# Fitting a nanobody to an acylphosphatase

This site on an acylphosphatase from Hyphomicrobiales poses a mixed chemical problem. Acidic side chains and exposed backbone lie beside a greasy patch of leucine, valine and tryptophan, so a binder must cover the nonpolar surface while compensating polar groups for the water they lose.

Target: MTLSRQSELRERLTILGDVNSASFVPWIRRHADKLGLSQDFFHVDAKRIELEVVGPVELIDMLEVGCLLGPIDVWVDEIQRRIVDAADTRCDTASDMMPFI

Starting nanobody: QVQLQESGGGLVQPGGSLRLSCAASGFTISRRAISWVRQAPGEGREWVSSIISRRGTPYYADSVKGRFTIARDNVKNTLYLLMDSLKSDDTAVYYCARGPPNKLGRASWGQGTQVTVSS

Here is the predicted structure of the unmutated complex.
Amino acid sequence: MTLSRQSELRERLTILGDVNSASFVPWIRRHADKLGLSQDFFHVDAKRIELEVVGPVELIDMLEVGCLLGPIDVWVDEIQRRIVDAADTRCDTASDMMPFI
Amino acid sequence: QVQLQESGGGLVQPGGSLRLSCAASGFTISRRAISWVRQAPGEGREWVSSIISRRGTPYYADSVKGRFTIARDNVKNTLYLLMDSLKSDDTAVYYCARGPPNKLGRASWGQGTQVTVSS
């Protein structure tokens, strides 16, 4: 029986900048997977990516660092982070967002 | 509008110390990568140090590791570079740049502050 996960948070990340790259979302997914973070994408366009991740805060911090450095063909201006209450979890997924890989 | 204003440079002897400041306006320094970069006369830009994430983990070039400390004051929206054990090779104009170390070509820059290490 799994009793708990150590210091796990659900956070909404809003990534702002010139983030229009077909490779950026797959890149984010690969890095989150390597860190053991679960992930759900809620919005993807040329200026803004929004996702929620679940995991230890230290690993979410590492994902944030990775995104701020990012691939050479994107520019991340800032990342906003918000801890998500269970009641604030959105279940909607825009069908016209970039495919998840 | 994004503005960066460096201060705290000066003339110092080898082995001395200085604290540089970079006052930022028009953006929140805790939400993005912010860097110190230096340029000696006739030289290209050299990355010195960055704080990349909200957590504030510092990163340093090998040439300054152990001697320089980057710090961030989120209330004052100000970045610092504490420089100890200064050497003549540290003589340069020091710039604050809004951007990560791998993309400084697109960064916003301040006007710089001169640091001169001379006996």

All structures and binding outcomes here are computed, not measured. Replaced residues belong to the nanobody, whose binding loops are CDR1, CDR2 and CDR3.

## 1. Arg54Leu and Pro100Tyr

Problem: Arg54 in CDR2 hydrogen-bonds to target Glu64 and Arg81, while Pro100 in CDR3 rests against target Leu69 and Trp75. What happens with leucine and tyrosine in their places?

Solution: The mutant scores far below the starting design. It has no reliable modelled pose, so contacts cannot show which replacement is responsible.

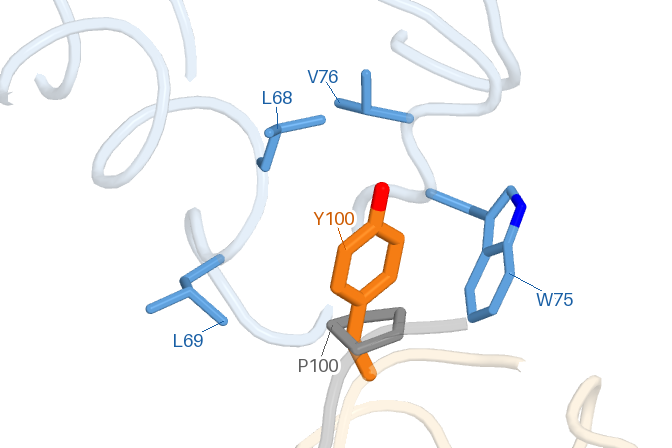
Pro100Tyr is shown with the old side chain gray, the new one orange, and target Leu68, Leu69, Trp75 and Val76 blue. Dashes in these pictures mark polar contacts in a single prediction; the discussion ignores those that don't recur across predictions.

## 2. Arg32Ser and Arg55Ala

Problem: Arg32 in CDR1 touches target Asp77 and forms a salt bridge with Glu78, while Arg55 in CDR2 pairs with target Asp61. How do two small, neutral residues compare?

Solution: This mutant scores above the start and becomes the best design so far. Ser32 keeps a hydrogen bond to the target's Asp77 backbone, and Ala55 still touches Asp61, which now pairs with binder Arg54. Binder Asn102 loses its bond to target Leu69. Shorter side chains may ease crowding, though neither can be credited alone.

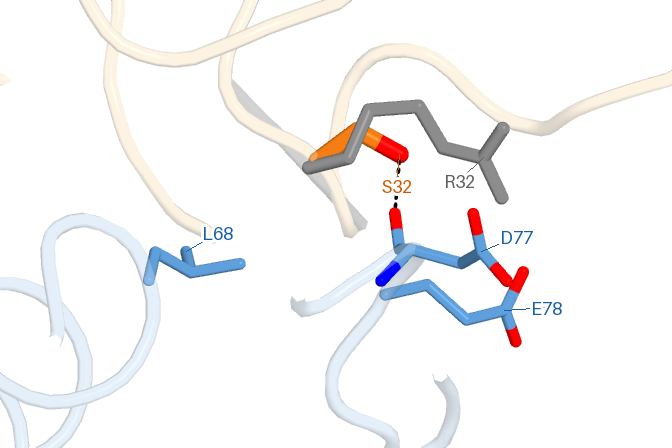
Arg32Ser appears beside target Leu68, Asp77 and Glu78.

## 3. Gly99Phe

Problem: Gly99 in CDR3 only grazes target Trp75. What does an aromatic ring do here?

Solution: The result falls far below the best design so far. Phe99 does lie against Trp75, but binder Pro100 loses that contact, and binder Arg31 stops packing against target Glu78. The ring probably displaces its neighbours.

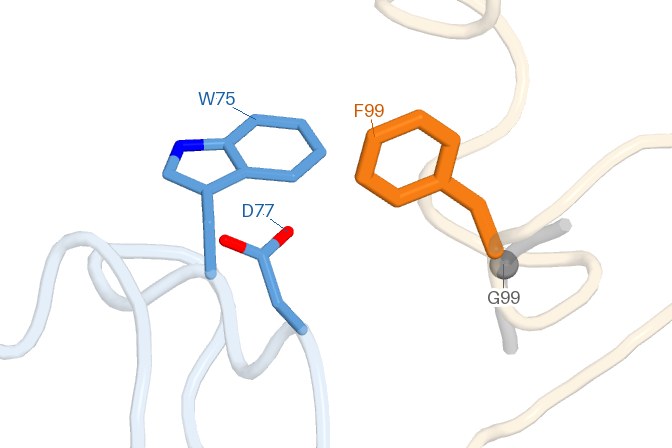
Gly99Phe is drawn with target Trp75 and Asp77.

## 4. Arg31Asn and Arg54Ser

Problem: Arg31 in CDR1 lies along target Glu78 and Gln80, forms a salt bridge with Glu78, and bonds backbone to backbone with Ile79. Arg54 pairs with target Asp61, near the like charge of target Arg81. How do neutral polar replacements fare?

Solution: They score below the best design so far. Asn31 keeps the backbone bond and hydrogen-bonds to Glu78, while Ser54 bonds to target Glu64 and Arg81. These bonds apparently do not repay the lost salt bridges.

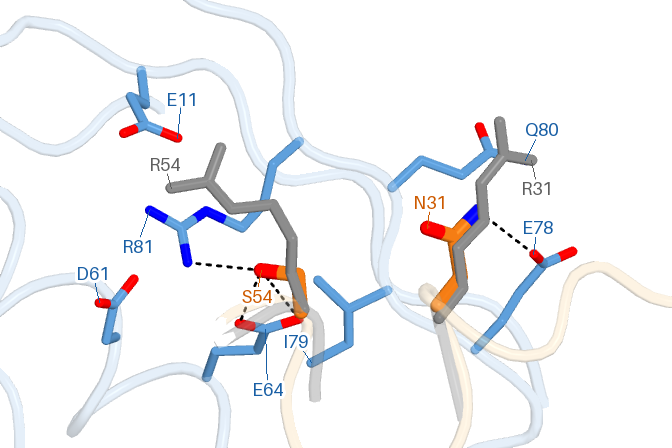
Arg31Asn and Arg54Ser appear with target Asp61, Glu64, Glu78, Ile79 and Arg81.

## 5. Arg31Phe

Problem: Arg31 offers target Glu78 both packing and an opposite charge. What follows when it becomes a large, uncharged phenylalanine?

Solution: The mutant scores below the best design so far. Phe31 preserves the packing against target Glu78 and Gln80 and the backbone bond to Ile79, which points to the missing salt bridge as the cost.

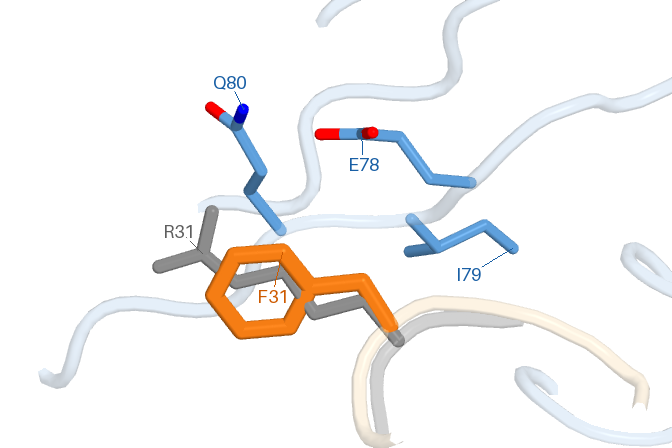
Arg31Phe is shown with target Glu78, Ile79 and Gln80.

## 6. Arg54Tyr and Ala107Leu

Problem: Arg54 pairs with target Asp61, and Ala107 in CDR3 just brushes target Trp75. How does a more hydrophobic pair do?

Solution: It lands below the best design so far. Tyr54 bonds to target Glu64 through its own backbone, and Leu107 finds no lasting partner. Binder Asn102 regains its bond to target Leu69, but both Ala55 and position 54 let go of the target's Asp61, which may matter more.

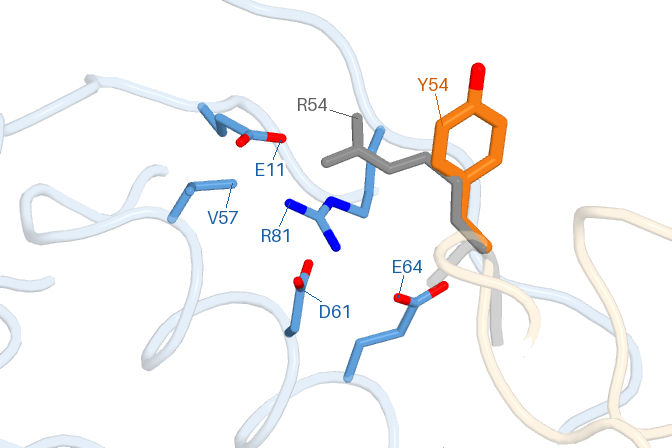
Arg54Tyr appears among target Glu11, Val57, Asp61, Glu64 and Arg81.

## 7. Arg54Ser and Lys103Gln

Problem: Lys103 in CDR3 hydrogen-bonds to the target backbone at Leu69, Gly70, Pro71 and Val74, and leans on Ile72 and Trp75. What if it becomes glutamine while Arg54, the partner of target Asp61, becomes serine?

Solution: Together they score below the best design so far. Ser54 again bonds to target Glu64 and Arg81, while Gln103 retains only Val74 and Trp75. Binder Arg98 gains a salt bridge to target Glu78, and binder Pro100 leaves Leu69. Lysine's ammonium group probably suits the clustered backbone carbonyls better than an amide, although its effect is not isolated.

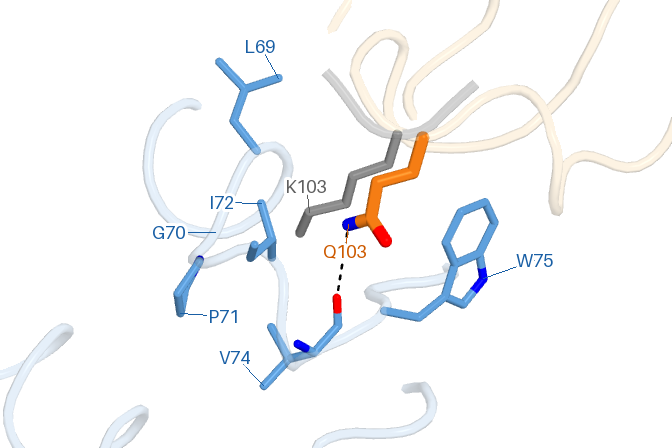
Lys103Gln is drawn with target Leu69, Gly70, Pro71, Ile72, Val74 and Trp75.

## 8. Arg106Tyr

Problem: Arg106 in CDR3 forms a salt bridge with target Asp18 and lies against Trp75. How does tyrosine compare?

Solution: Tyrosine scores far below the best design so far, and no dependable pose emerges. Arginine's flat, charged tip suits both carboxylates and aromatic rings, which may be what tyrosine cannot reproduce.

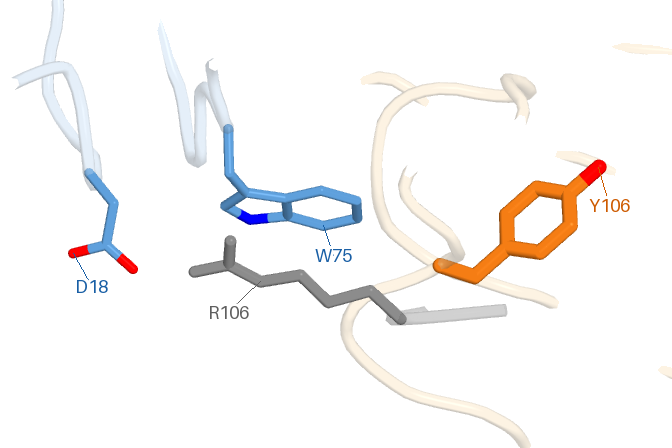
Arg106Tyr is overlaid on the earlier design's pose, beside target Asp18 and Trp75.

## 9. Ala33Gly and Arg54Val

Problem: Ala33 in CDR1 scarcely reaches target Leu68, and Arg54 pairs with target Asp61. What comes of shortening both?

Solution: The mutant scores far below the best design so far. Gly33 still skims Leu68, and Val54 sits against target Glu64 and Arg81 without a salt bridge. Lost charge, a floppier CDR1, or both could be responsible.

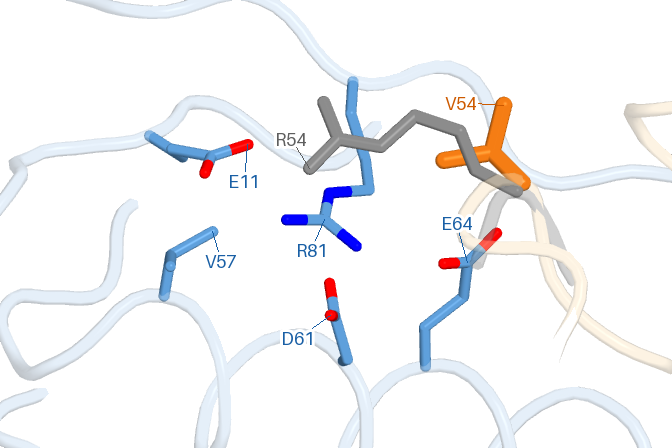
Arg54Val is shown among target Glu11, Val57, Asp61, Glu64 and Arg81.

## 10. Ser53Tyr

Problem: Ser53 in CDR2 sits against target Glu64. What happens when its hydroxyl moves to the end of a ring?

Solution: This puts the mutant far below the best design so far. Its placement on the target is uncertain, but a plausible reading is that the ring has no room.

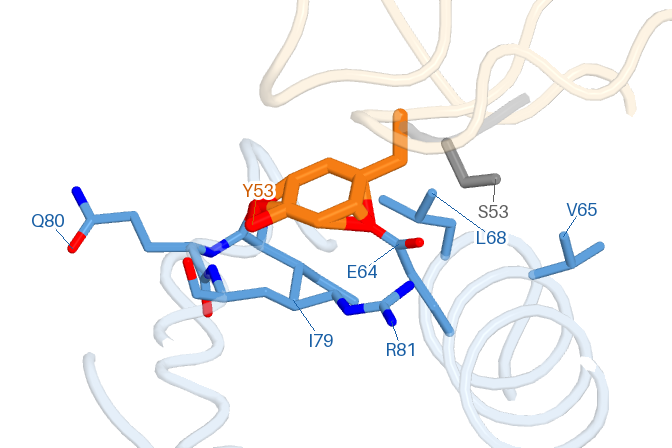
Ser53Tyr appears with target Glu64, Val65, Leu68 and Ile79.

## 11. Arg31Asn

Problem: Arg31 contacts target Glu78, Ile79 and Gln80. How does asparagine fare when binder Arg54 stays in place?

Solution: Alone, it also scores below the best design so far. Asn31 hydrogen-bonds to Glu78 and holds Ile79, but lacks the salt bridge and the Gln80 contact. This replacement could therefore explain at least part of mutant 4's result.

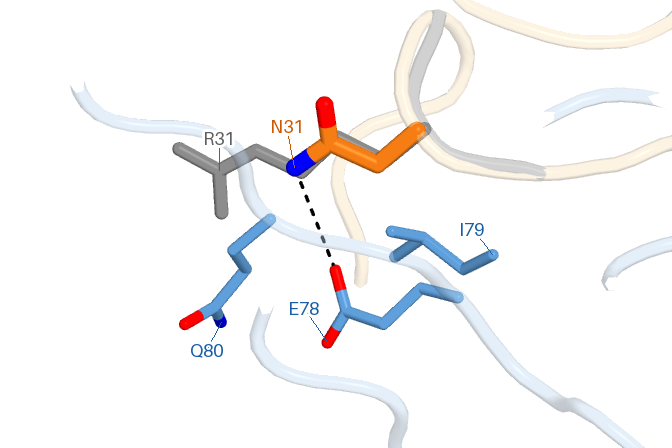
Arg31Asn is drawn beside target Glu78, Ile79 and Gln80.

## 12. Ser53Arg and Gly99Tyr

Problem: Ser53 meets target Glu64, and Gly99 lightly touches target Trp75. What if arginine is set beside the acid and tyrosine beside the indole?

Solution: The pair scores far below the best design so far, with no trustworthy pose. As mutants 3 and 10 suggest, both positions may be too cramped for large residues, however complementary their chemistry.

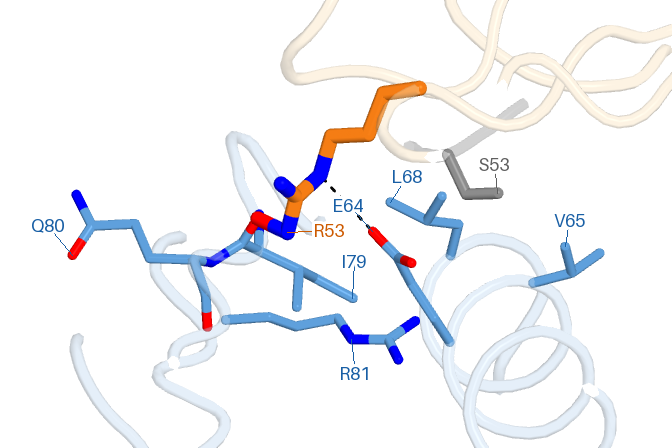
Ser53Arg is shown with target Glu64, Val65, Leu68 and Arg81.

## 13. Ser53Lys and Pro100Ile

Problem: Ser53 adjoins target Glu64, while Pro100 covers target Leu69 and Trp75. How do lysine and isoleucine serve?

Solution: They score far below the best design so far, and the complex cannot be modelled with confidence. Lysine may crowd position 53, and losing proline's ring may loosen CDR3, but the effects cannot be separated.

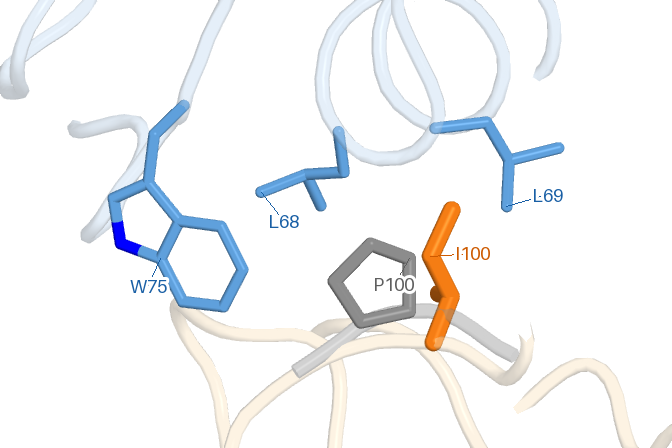
Pro100Ile is overlaid on the earlier design's pose, with target Leu68, Leu69 and Trp75.

## 14. Ile34Met and Gly105Asp

Problem: Neither Ile34 in CDR1 nor Gly105 in CDR3 consistently touches the target. What effect, if any, do methionine and aspartate have?

Solution: The mutant scores above the best design so far, and both replacements are carried forward. Neither new residue makes a lasting target contact, although binder Arg54 gains a salt bridge with target Glu11. The loops may settle differently, but direct contacts do not explain the gain.

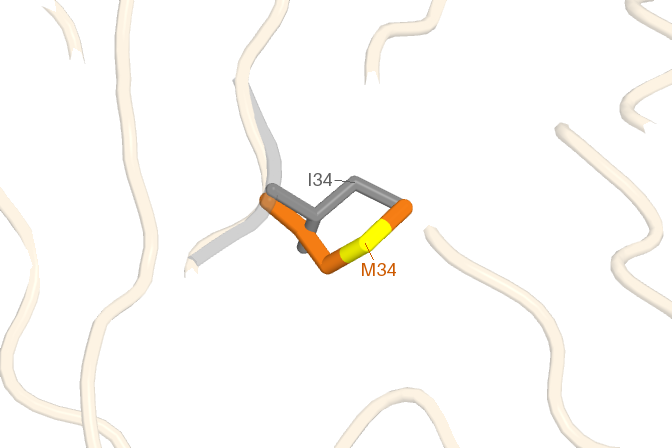
Ile34Met is shown with no target residue near enough to draw.

## 15. Arg31Ser

Problem: Arg31 still pairs with target Glu78 and lies along Gln80. What does serine do in its place?

Solution: Serine scores far below the best design so far. It hydrogen-bonds to Glu78 and keeps the backbone bond to target Ile79, but supplies neither charge nor packing. The disturbance seems to spread, as binder Arg54 loses target Glu11 and binder Ala55 loses target Asp61.

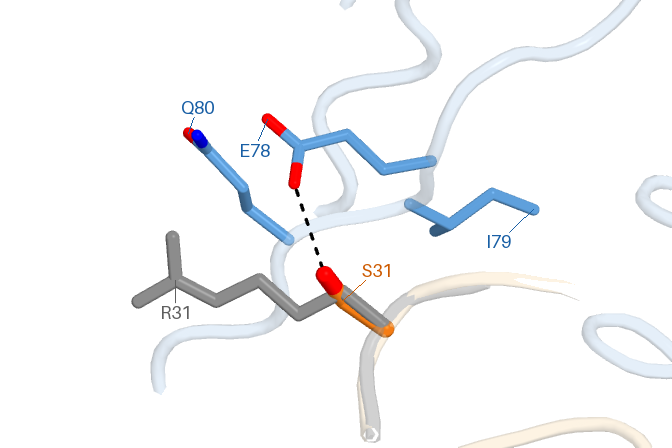
Arg31Ser appears beside target Glu78, Ile79 and Gln80.

## 16. Ser53Gly

Problem: Ser53 rests against target Glu64. What happens with no side chain at all?

Solution: Glycine scores above the best design so far and is kept. Gly53 only brushes target Glu64 and Leu68, so added contact is an unlikely explanation. It may relieve crowding or ease the CDR2 turn, consistent with the results for tyrosine, arginine and lysine here.

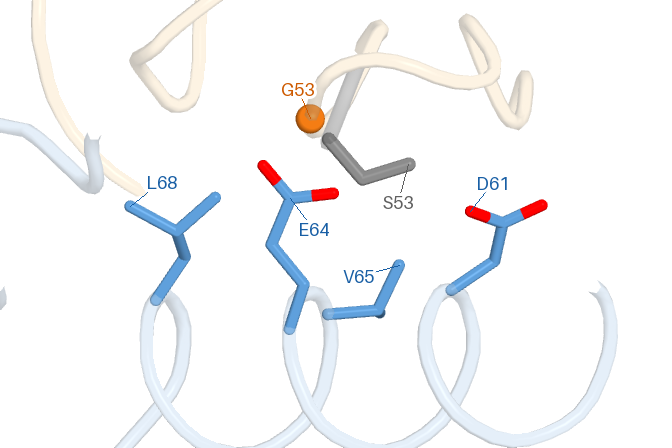
Ser53Gly is drawn with target Asp61, Glu64, Val65 and Leu68.

## What this target wants

Mutant 16 is the overall best, carrying Arg32Ser, Ile34Met, Ser53Gly, Arg55Ala and Gly105Asp. It scores far above the start, and its interface is predicted with confidence.

Final nanobody: QVQLQESGGGLVQPGGSLRLSCAASGFTISRSAMSWVRQAPGEGREWVSSIIGRAGTPYYADSVKGRFTIARDNVKNTLYLLMDSLKSDDTAVYYCARGPPNKLDRASWGQGTQVTVSS

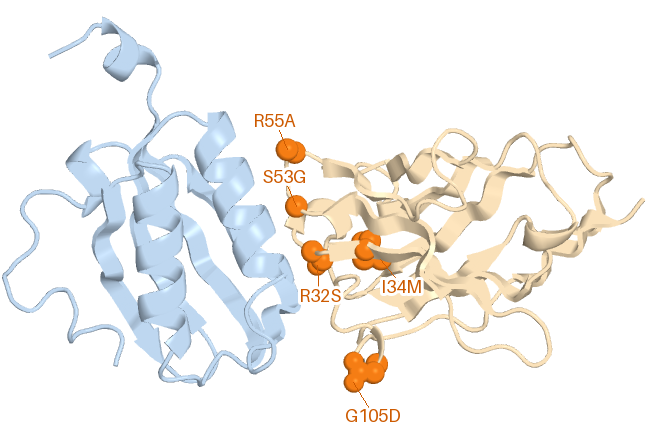
The final complex shows the target in pale blue, the binder in pale orange, and side chains that differ from the start as orange spheres.

The predictions favor well-placed positive charges. Binder Arg31 pairs with target Glu78, Arg54 with target Glu11, and Arg98 with target Asp77, while binder Lys103 and Arg106 bond to the target's loop backbone and lie against Trp75. Single replacements support Arg31 and Arg106 most directly. Nonpolar binder residues Ile52, Pro100 and Pro101 cover the target patch of Val65, Leu68, Leu69 and Trp75.

The predictions also favor glycine at binder positions 53 and 99, along with Ser32 and Ala55, and Met34 and Asp105, each tested only as a pair. They argue against adding bulk at 53 or 99 and against removing the charge at 31 or 106. Less certainly, because other replacements came alongside, they disfavor giving up Arg54, Pro100 or Lys103.